# A minibinder for a bacterial response regulatory domain

The surface our binder covers is made of two helical stretches and the loops beside them, where exposed hydrophobic side chains sit among polar and charged ones. It belongs to a bacterial response regulatory domain-containing protein.

Here is the target: MLILEDNLIWSGRLRQALRALGHEVEFVSEMPIEPSGHVAIINLSSPRLNPFDAVSKLREKGFLVIGHAGHKEKELWERGREAGCSRIVSNSELTFKLETILAELVP

And here is our starting minibinder, 94 residues long: SLSEEEKYILKQIKRAVKVIKRKTPGKKSVKDPLQVMEDFLKENGVSDDDDDDDDDAADDDVDEVEFTDEFVASMMQEIFKAMARVRRLRKARQ

A model of the two together, with the target as the first chain:
């Protein structure tokens, strides 16, 4: 599982929760040349990650892409859907409902 | 002087520290680690009175999240890792 996250408010809990669910995770601060896996979680609010370009590229490679942003950031939600996000969630939803979100996308 | 990457990481540290202070007022278990983090920011020229934090939308969701001891500990671990990364980047430039 590939994680594009550089916000220190969210990254620690996300790392812990994914490890507790038994996922092998790769945290990156930039899009890798050859991404491994089939699911990605992307912070749509990140100014350095070029998140919408990353969504498009990962979707072209067959990834399921979960975007996250603040629940009031409607422009980012719309842009994420346009770029191909399989699911968009709020930061709080990602924090508390990660297992449910993954179960719905990867049954 | 600071590189662009160091400036970015320091901005992320400052932001996370501010969130911890706001969500854990008066909590003794975080007082000493927060002082270390604030001293680090000051040593690297980062001011506490910067207005940049007011326009970050990540703060909108922070009020909906319970900051348990485990959540705060996870943030502090990531902050200390980021501090160490800044130190390594500065050392590599010298």
């Amino acid at each position: 599982m590939l994680i594009l996250e550089d916000n220190l408010i969210w990254s620690g809990r996300l790392r812990q929760a994914l490890r507790a669910l038994g996922h092998e995770v790769e945290f990156v601060s930039e899009m890798p040349i050859e991404p491994s896996g089939h699911v990605a979680i992307i912070n749509l609010s990140s100014p350095r990650l070029n998140p919408f370009d990353a969504v498009s590229k990962l979707r072209e490679k067959g990834f399921l892409v979960i975007g996250h942003a603040g629940h009031k950031e409607k422009e980012l939600w719309e842009r994420g859907r346009e770029a191909g996000c399989s699911r968009i969630v709020s930061n709080s939803e990602l924090t508390f409902k990660l297992e449910t979100i993954l179960a719905e996308l990867v049954p | 002087s600071l590189s662009e990457e160091e400036k970015y990481i320091l901005k992320q540290i400052k932001r996370a520290v501010k969130v911890i202070k706001r969500k854990t007022p008066g909590k003794k278990s975080v007082k000493d680690p927060l002082q270390v983090m604030e001293d680090f920011l000051k040593e690297n020229g980062v001011s506490d009175d910067d207005d940049d934090d007011d326009d970050d939308a990540a703060d909108d969701d922070v009020d909906e999240v319970e900051f348990t001891d485990e959540f705060v500990a996870s943030m502090m671990q990531e902050i200390f890792k980021a501090m160490a990364r800044v130190r390594r980047l500065r050392k590599a430039r010298q």

Every structure and outcome here is computed, so a verdict on binding describes how good a modelled interface looks, without any experiment behind it. Mutations are always in the binder, and we compare each variant with the parent, the best design so far.

## Asp60 to Ala, Phe71 to Leu, Met75 to Ile

This variant is a better predicted binder and becomes the parent. In the loop before helix 4, Asp60 lay against the target's Lys72; Ala60 instead makes a backbone hydrogen bond to target Asn91. In helix 4, Leu71 trades the phenylalanine's contacts with target Trp10 and Thr95 for Gln16, keeping Arg13. Ile75, like the methionine, rests on target Ile9. We cannot divide the credit among them.

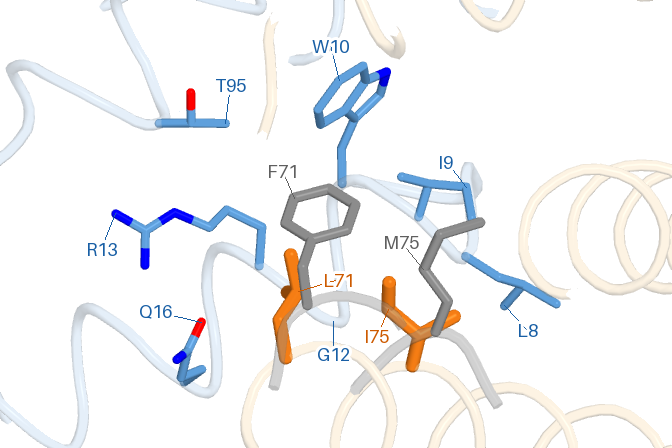
Phe71 to Leu and Met75 to Ile near target Ile9, Trp10, Arg13 and Gln16, with old side chains gray, new ones orange and target residues blue. Dashes in these pictures mark polar contacts in a single prediction; the text goes by what most predictions agree on, which may be fewer bonds.

## Glu4 to Gln, Ala16 to Asn, Ile75 to Lys

We get a far poorer predicted binder, which the model cannot place reliably. In the parent, Glu4 in helix 1 bonds through its backbone to target Arg48, while Ala16 and Ile75 cover target Leu8 and Ile9. Putting an amide and a charge against that hydrophobic pair is a plausible cause.

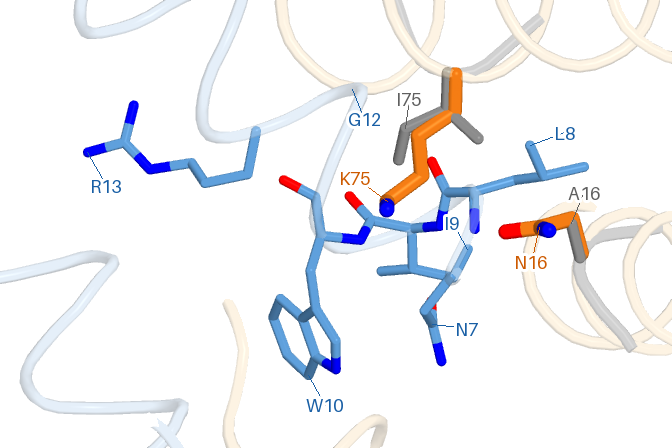
Ile75 to Lys and Ala16 to Asn near target Leu8 and Ile9, with the variant laid onto the parent's pose.

## Glu5 to Lys, Asp56 to Lys, Asp61 to Glu

These mutations give a better predicted binder, our new parent. In the loop, Glu61 keeps the aspartate's hydrogen bonds to the backbone of target His71, Asn91 and Ser92, and the longer side chain adds a bond to Ser92 and contact with Gly70. Lys5 in helix 1 brushes target Glu30, a suitable opposite charge. Position 56 in helix 3 makes no lasting contact either way.

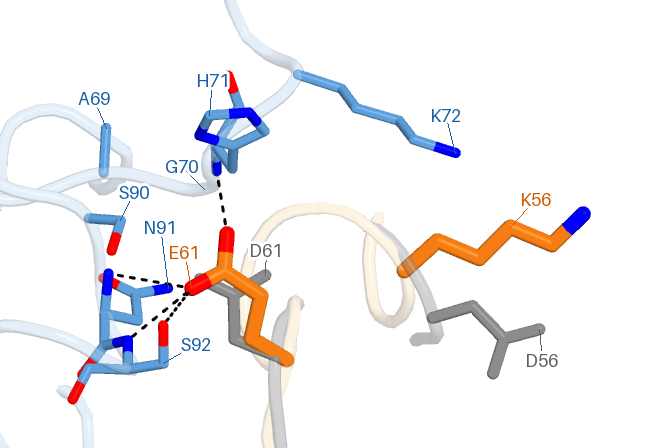
Asp61 to Glu and Asp56 to Lys, with target Gly70, His71, Asn91 and Ser92.

## Val62 to Asp, Glu78 to Met

This one is expected to be a weaker binder. Val62 in the loop leaned on the target's Trp10, and aspartate gives up that hydrophobic contact. In helix 4, Met78 reaches target Phe27 but loses the glutamate's hydrogen bond to Ser11 and salt bridge to Arg15. Either loss could matter.

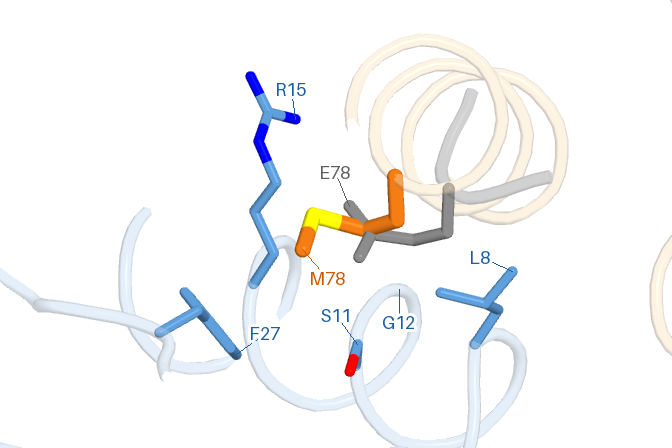
Glu78 to Met beside target Ser11, Arg15 and Phe27.

## Arg15 to Ile, Asp59 to Thr

The result is a better predicted binder, and we carry both mutations forward. The binder's Arg15 in helix 1 had no stable partner, while Asp59 in helix 3 hydrogen-bonded to target Asn7. That bond goes, and both replacements graze target Ile9, which the binder's Val62 now also contacts. Less charge around this hydrophobic residue may be what helps.

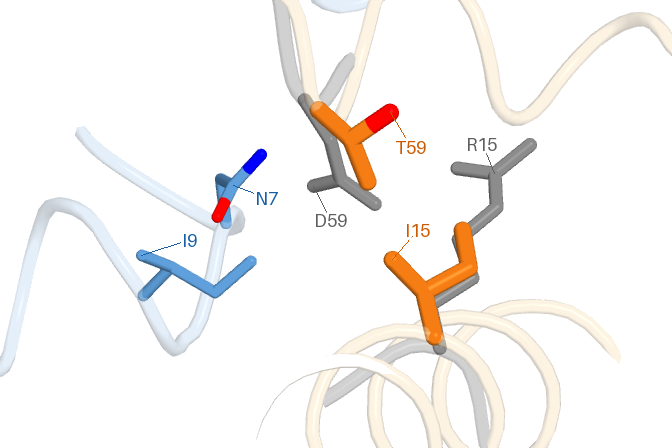
Asp59 to Thr and Arg15 to Ile near target Asn7 and Ile9.

## Glu61 to Asp, Glu70 to Ala, Arg85 to Lys

Predicted binding is about the same, so the parent stays. Asp61 loses one kind of bond to target Ser92 but still holds the backbone of His71, Asn91 and Ser92. In helix 4, position 70 only skims target Gln16 with either residue, and Lys85 preserves the arginine's hydrogen bond to target Ser29.

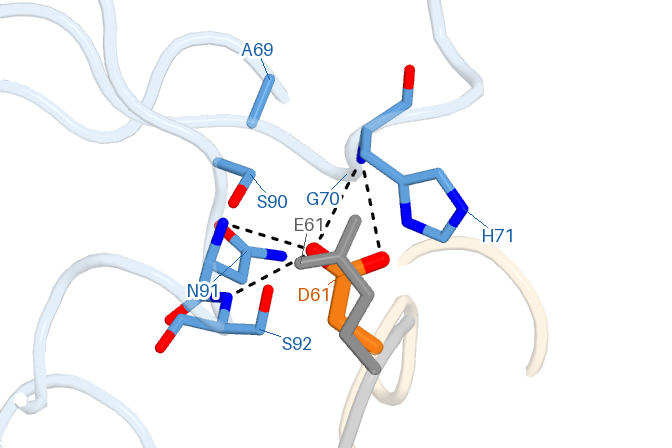
Glu61 to Asp among target Gly70, His71, Asn91 and Ser92.

## Glu61 to Asp, Lys81 to Arg

Here we have a comparable predicted binder, and keep the parent. Asp61 again holds the target's backbone, suggesting that either acid serves and that glutamate's extra length need not explain the earlier gain. Arg81 in helix 4 now touches target Arg15 but, like the lysine, sets one positive charge beside another.

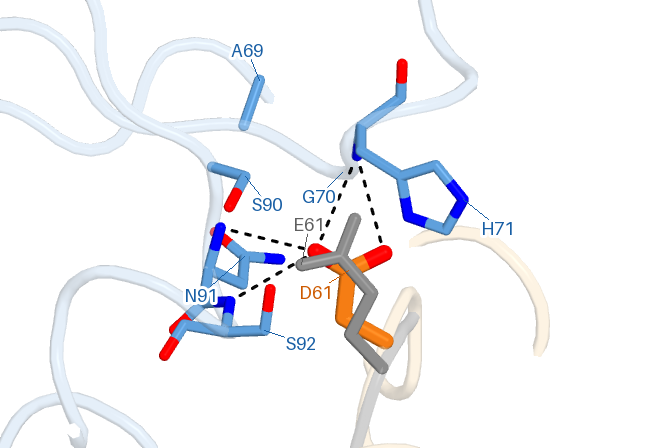
Glu61 to Asp beside target His71, Asn91 and Ser92.

## Val30 to Met, Lys31 to Arg, Arg85 to Lys

Expected binding hardly moves, and neither does our choice of parent. Positions 30 and 31 in helix 2 have no sustained contact with the target before or after. Lys85 once more stands in for arginine as a hydrogen-bond donor to target Ser29.

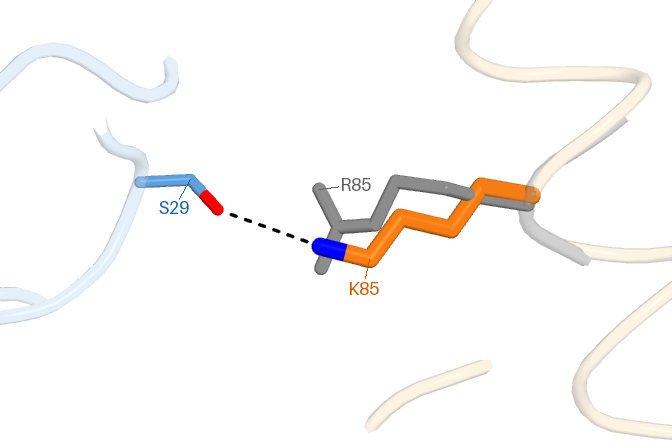
Arg85 to Lys next to target Ser29.

## Tyr8 to Lys, Glu64 to Asp, Arg85 to Lys

This combination is expected to be a much weaker binder. Tyr8 in helix 1 lay across target Asp6, Pro47 and Arg48, hydrogen-bonding to Asp6 and Ser46; lysine keeps only the contact with Arg48, a like charge. In the loop, the shorter Asp64 loses its hydrogen bond to target Ser92. Lys85 slips from target Ser29, but it was tolerated before, so the other mutations are likelier causes.

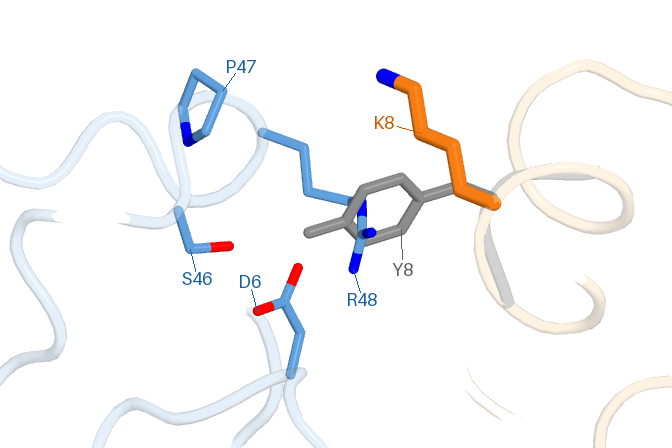
Tyr8 to Lys against target Asp6, Ser46, Pro47 and Arg48.

## Ile13 to Val, Ala57 to Val, Glu64 to Asp

A far poorer predicted binder comes out of this set. Position 13 in helix 1 stays at the fringe of target Leu8, and position 57 in helix 3 loses a faint contact with target Ser45. Asp64 again misses target Ser92, and the backbones of binder Ala58 and Ala60 release target Asn7 and Asn91. Shortening residue 64 may unsettle the loop, though we never see it alone.

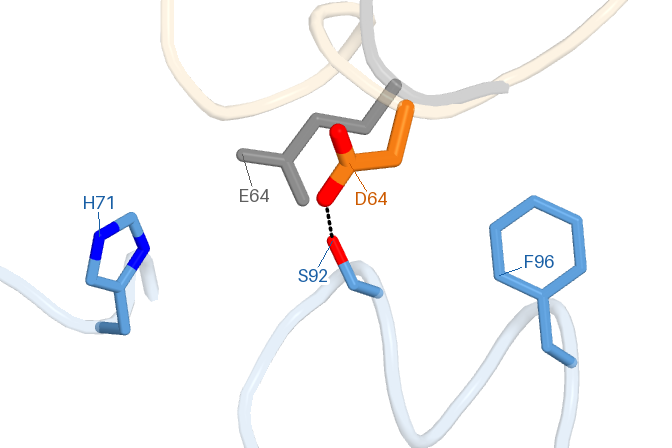
Glu64 to Asp near target His71, Ser92 and Phe96.

## Gln12 to Asn, Glu61 to Asp, Val62 to Asp

We expect a much weaker binder here. In helix 1, Asn12 leaves target Leu8 for the backbone of Asp6. Asp62 abandons target Ile9 and Trp10, and Asp61 loses its whole network around target His71, Asn91 and Ser92. Since Asp61 held on in other variants, the new charge at 62 may be displacing the loop.

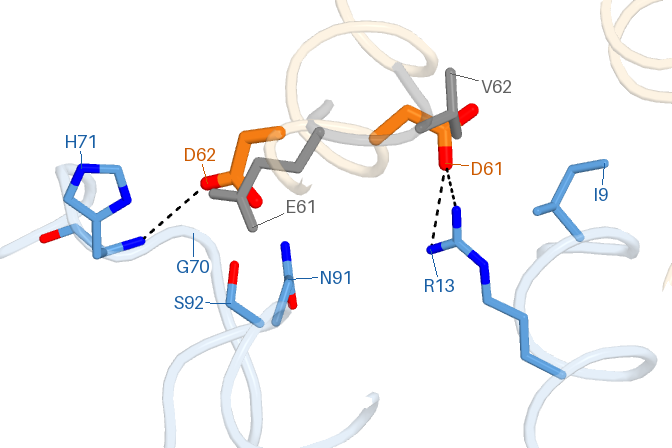
Glu61 to Asp and Val62 to Asp with target Ile9, His71, Asn91 and Ser92, the parent laid onto the new pose.

## Ala58 to Met, Glu78 to Gln, Ile79 to Ala

The model makes this a far poorer predicted binder. Met58 in helix 3 reaches target Ile9 and Trp10 but loses the alanine's backbone bond to Asn7. Neutral Gln78 hydrogen-bonds to target Arg15, yet forfeits the salt bridge and the bond to Ser11. Ala79, like the isoleucine, only brushes target Leu8. Added hydrophobic contact apparently cannot offset the losses.

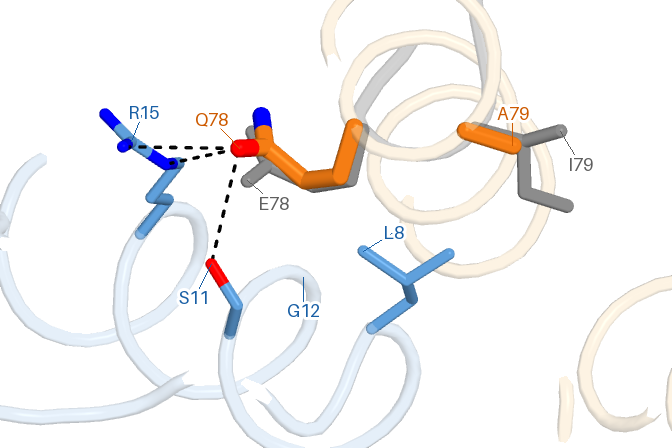
Glu78 to Gln and Ile79 to Ala near target Leu8, Ser11 and Arg15.

## Tyr8 to Glu, Ala60 to Leu

This pair is expected to give a much weaker binder. Glu8 gains a salt bridge to target Arg48, but sits near the negative Asp6 and loses the tyrosine's hydrogen bonds. Leu60 drops the backbone bond to target Asn91, and the neighbouring Glu61 loses its bonds to target His71. Both sites may contribute.

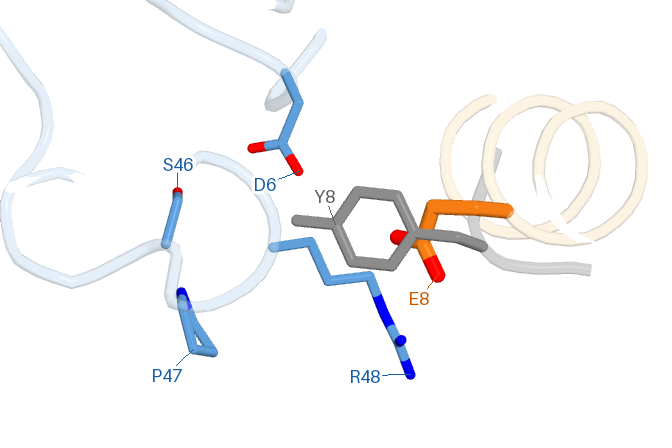
Tyr8 to Glu among target Asp6, Ser46, Pro47 and Arg48.

## Ile15 to Leu, Ala60 to Leu, Glu70 to Asp

Again, we find a far poorer predicted binder. Leu15 loses a slight contact with target Ile9, and position 70 remains marginal. Leu60 repeats its pattern, with no bond to target Asn91 and Glu61 no longer bonded to target His71. With Tyr8 retained this time, suspicion falls on a bulky residue distorting the loop.

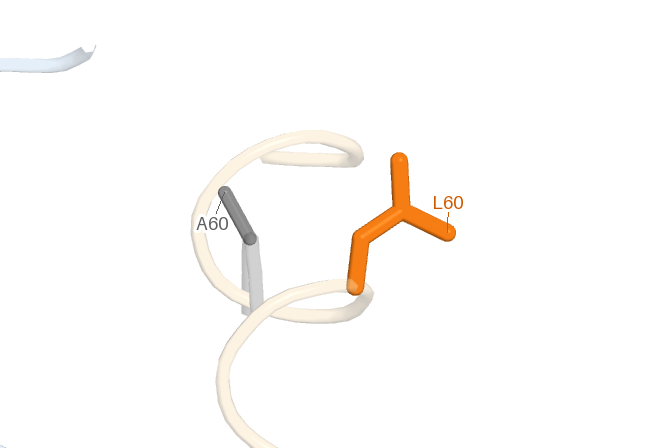
Ala60 to Leu, with the parent laid onto the new pose and no target residue close enough to draw.

## Glu70 to Tyr, Glu78 to Lys

Our expectation for this variant is a much weaker binder. Tyr70 still only skims target Gln16. Lys78 keeps a hydrogen bond to target Ser11 but replaces the salt bridge with a positive charge beside Arg15. Methionine, glutamine and lysine all lack that bridge, which suggests the acid matters, though each came with other mutations.

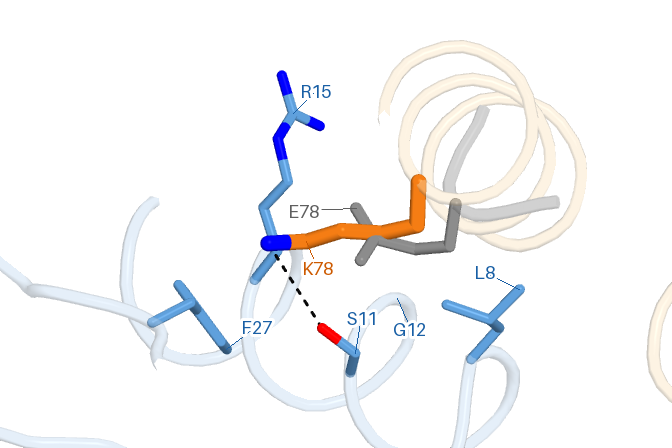
Glu78 to Lys beside target Ser11, Arg15 and Phe27.

## Leu71 to Ser, Ser74 to Leu

This is neither a better nor a poorer predicted binder, so the parent stands. In helix 4, Ser71 hydrogen-bonds to target Arg13 and Gln16, where leucine simply rested. Leu74 gives up a bond to the backbone of target Gly12 and gains contact with Gln16. The exchanges may cancel. Binder Glu64 also loses target Ser92, so that bond alone seems unlikely to explain the Asp64 results.

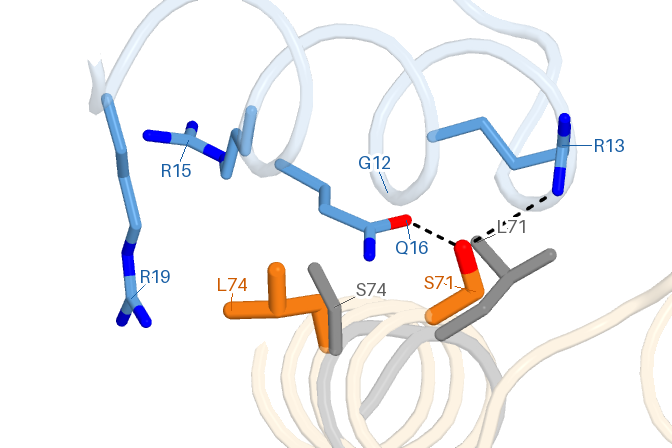
Ser74 to Leu and Leu71 to Ser along target Gly12, Arg13 and Gln16.

## The final design and what this target wants

The best design overall is the variant that introduced Arg15 to Ile and Asp59 to Thr. It also inherits Lys5, Lys56, Ala60, Glu61, Leu71 and Ile75, and is a far better predicted binder than the start, with a confidently modelled interface.

Its sequence is: SLSEKEKYILKQIKIAVKVIKRKTPGKKSVKDPLQVMEDFLKENGVSDDDDDDDDKAATAEVDEVEFTDELVASIMQEIFKAMARVRRLRKARQ

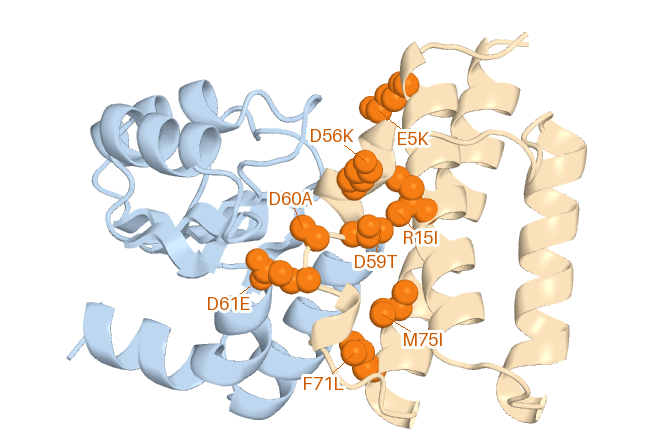
The final complex, with the target pale blue, the binder pale orange and side chains that differ from the start as orange spheres.

With the caution that mutations always came in groups, the predictions favor nonpolar cover for the target's Leu8, Ile9 and Trp10, supplied by binder Ala16, Val19, Val62, Val65 and Ile75. Around that patch, they favor tyrosine at binder position 8, offering a ring and a hydroxyl to the target's Asp6 and Ser46 loops, and glutamate at 78 for the target's Ser11 and Arg15.

In the binder's loop, they favor a small residue at 60, either acid at 61 to hold the target's backbone, and glutamate over aspartate at 64. Positions 30, 31, 71, 74 and 85 look more forgiving. The predictions argue against charge at 8, 62 or 75, bulk at 58 or 60, and giving up the acid at 78.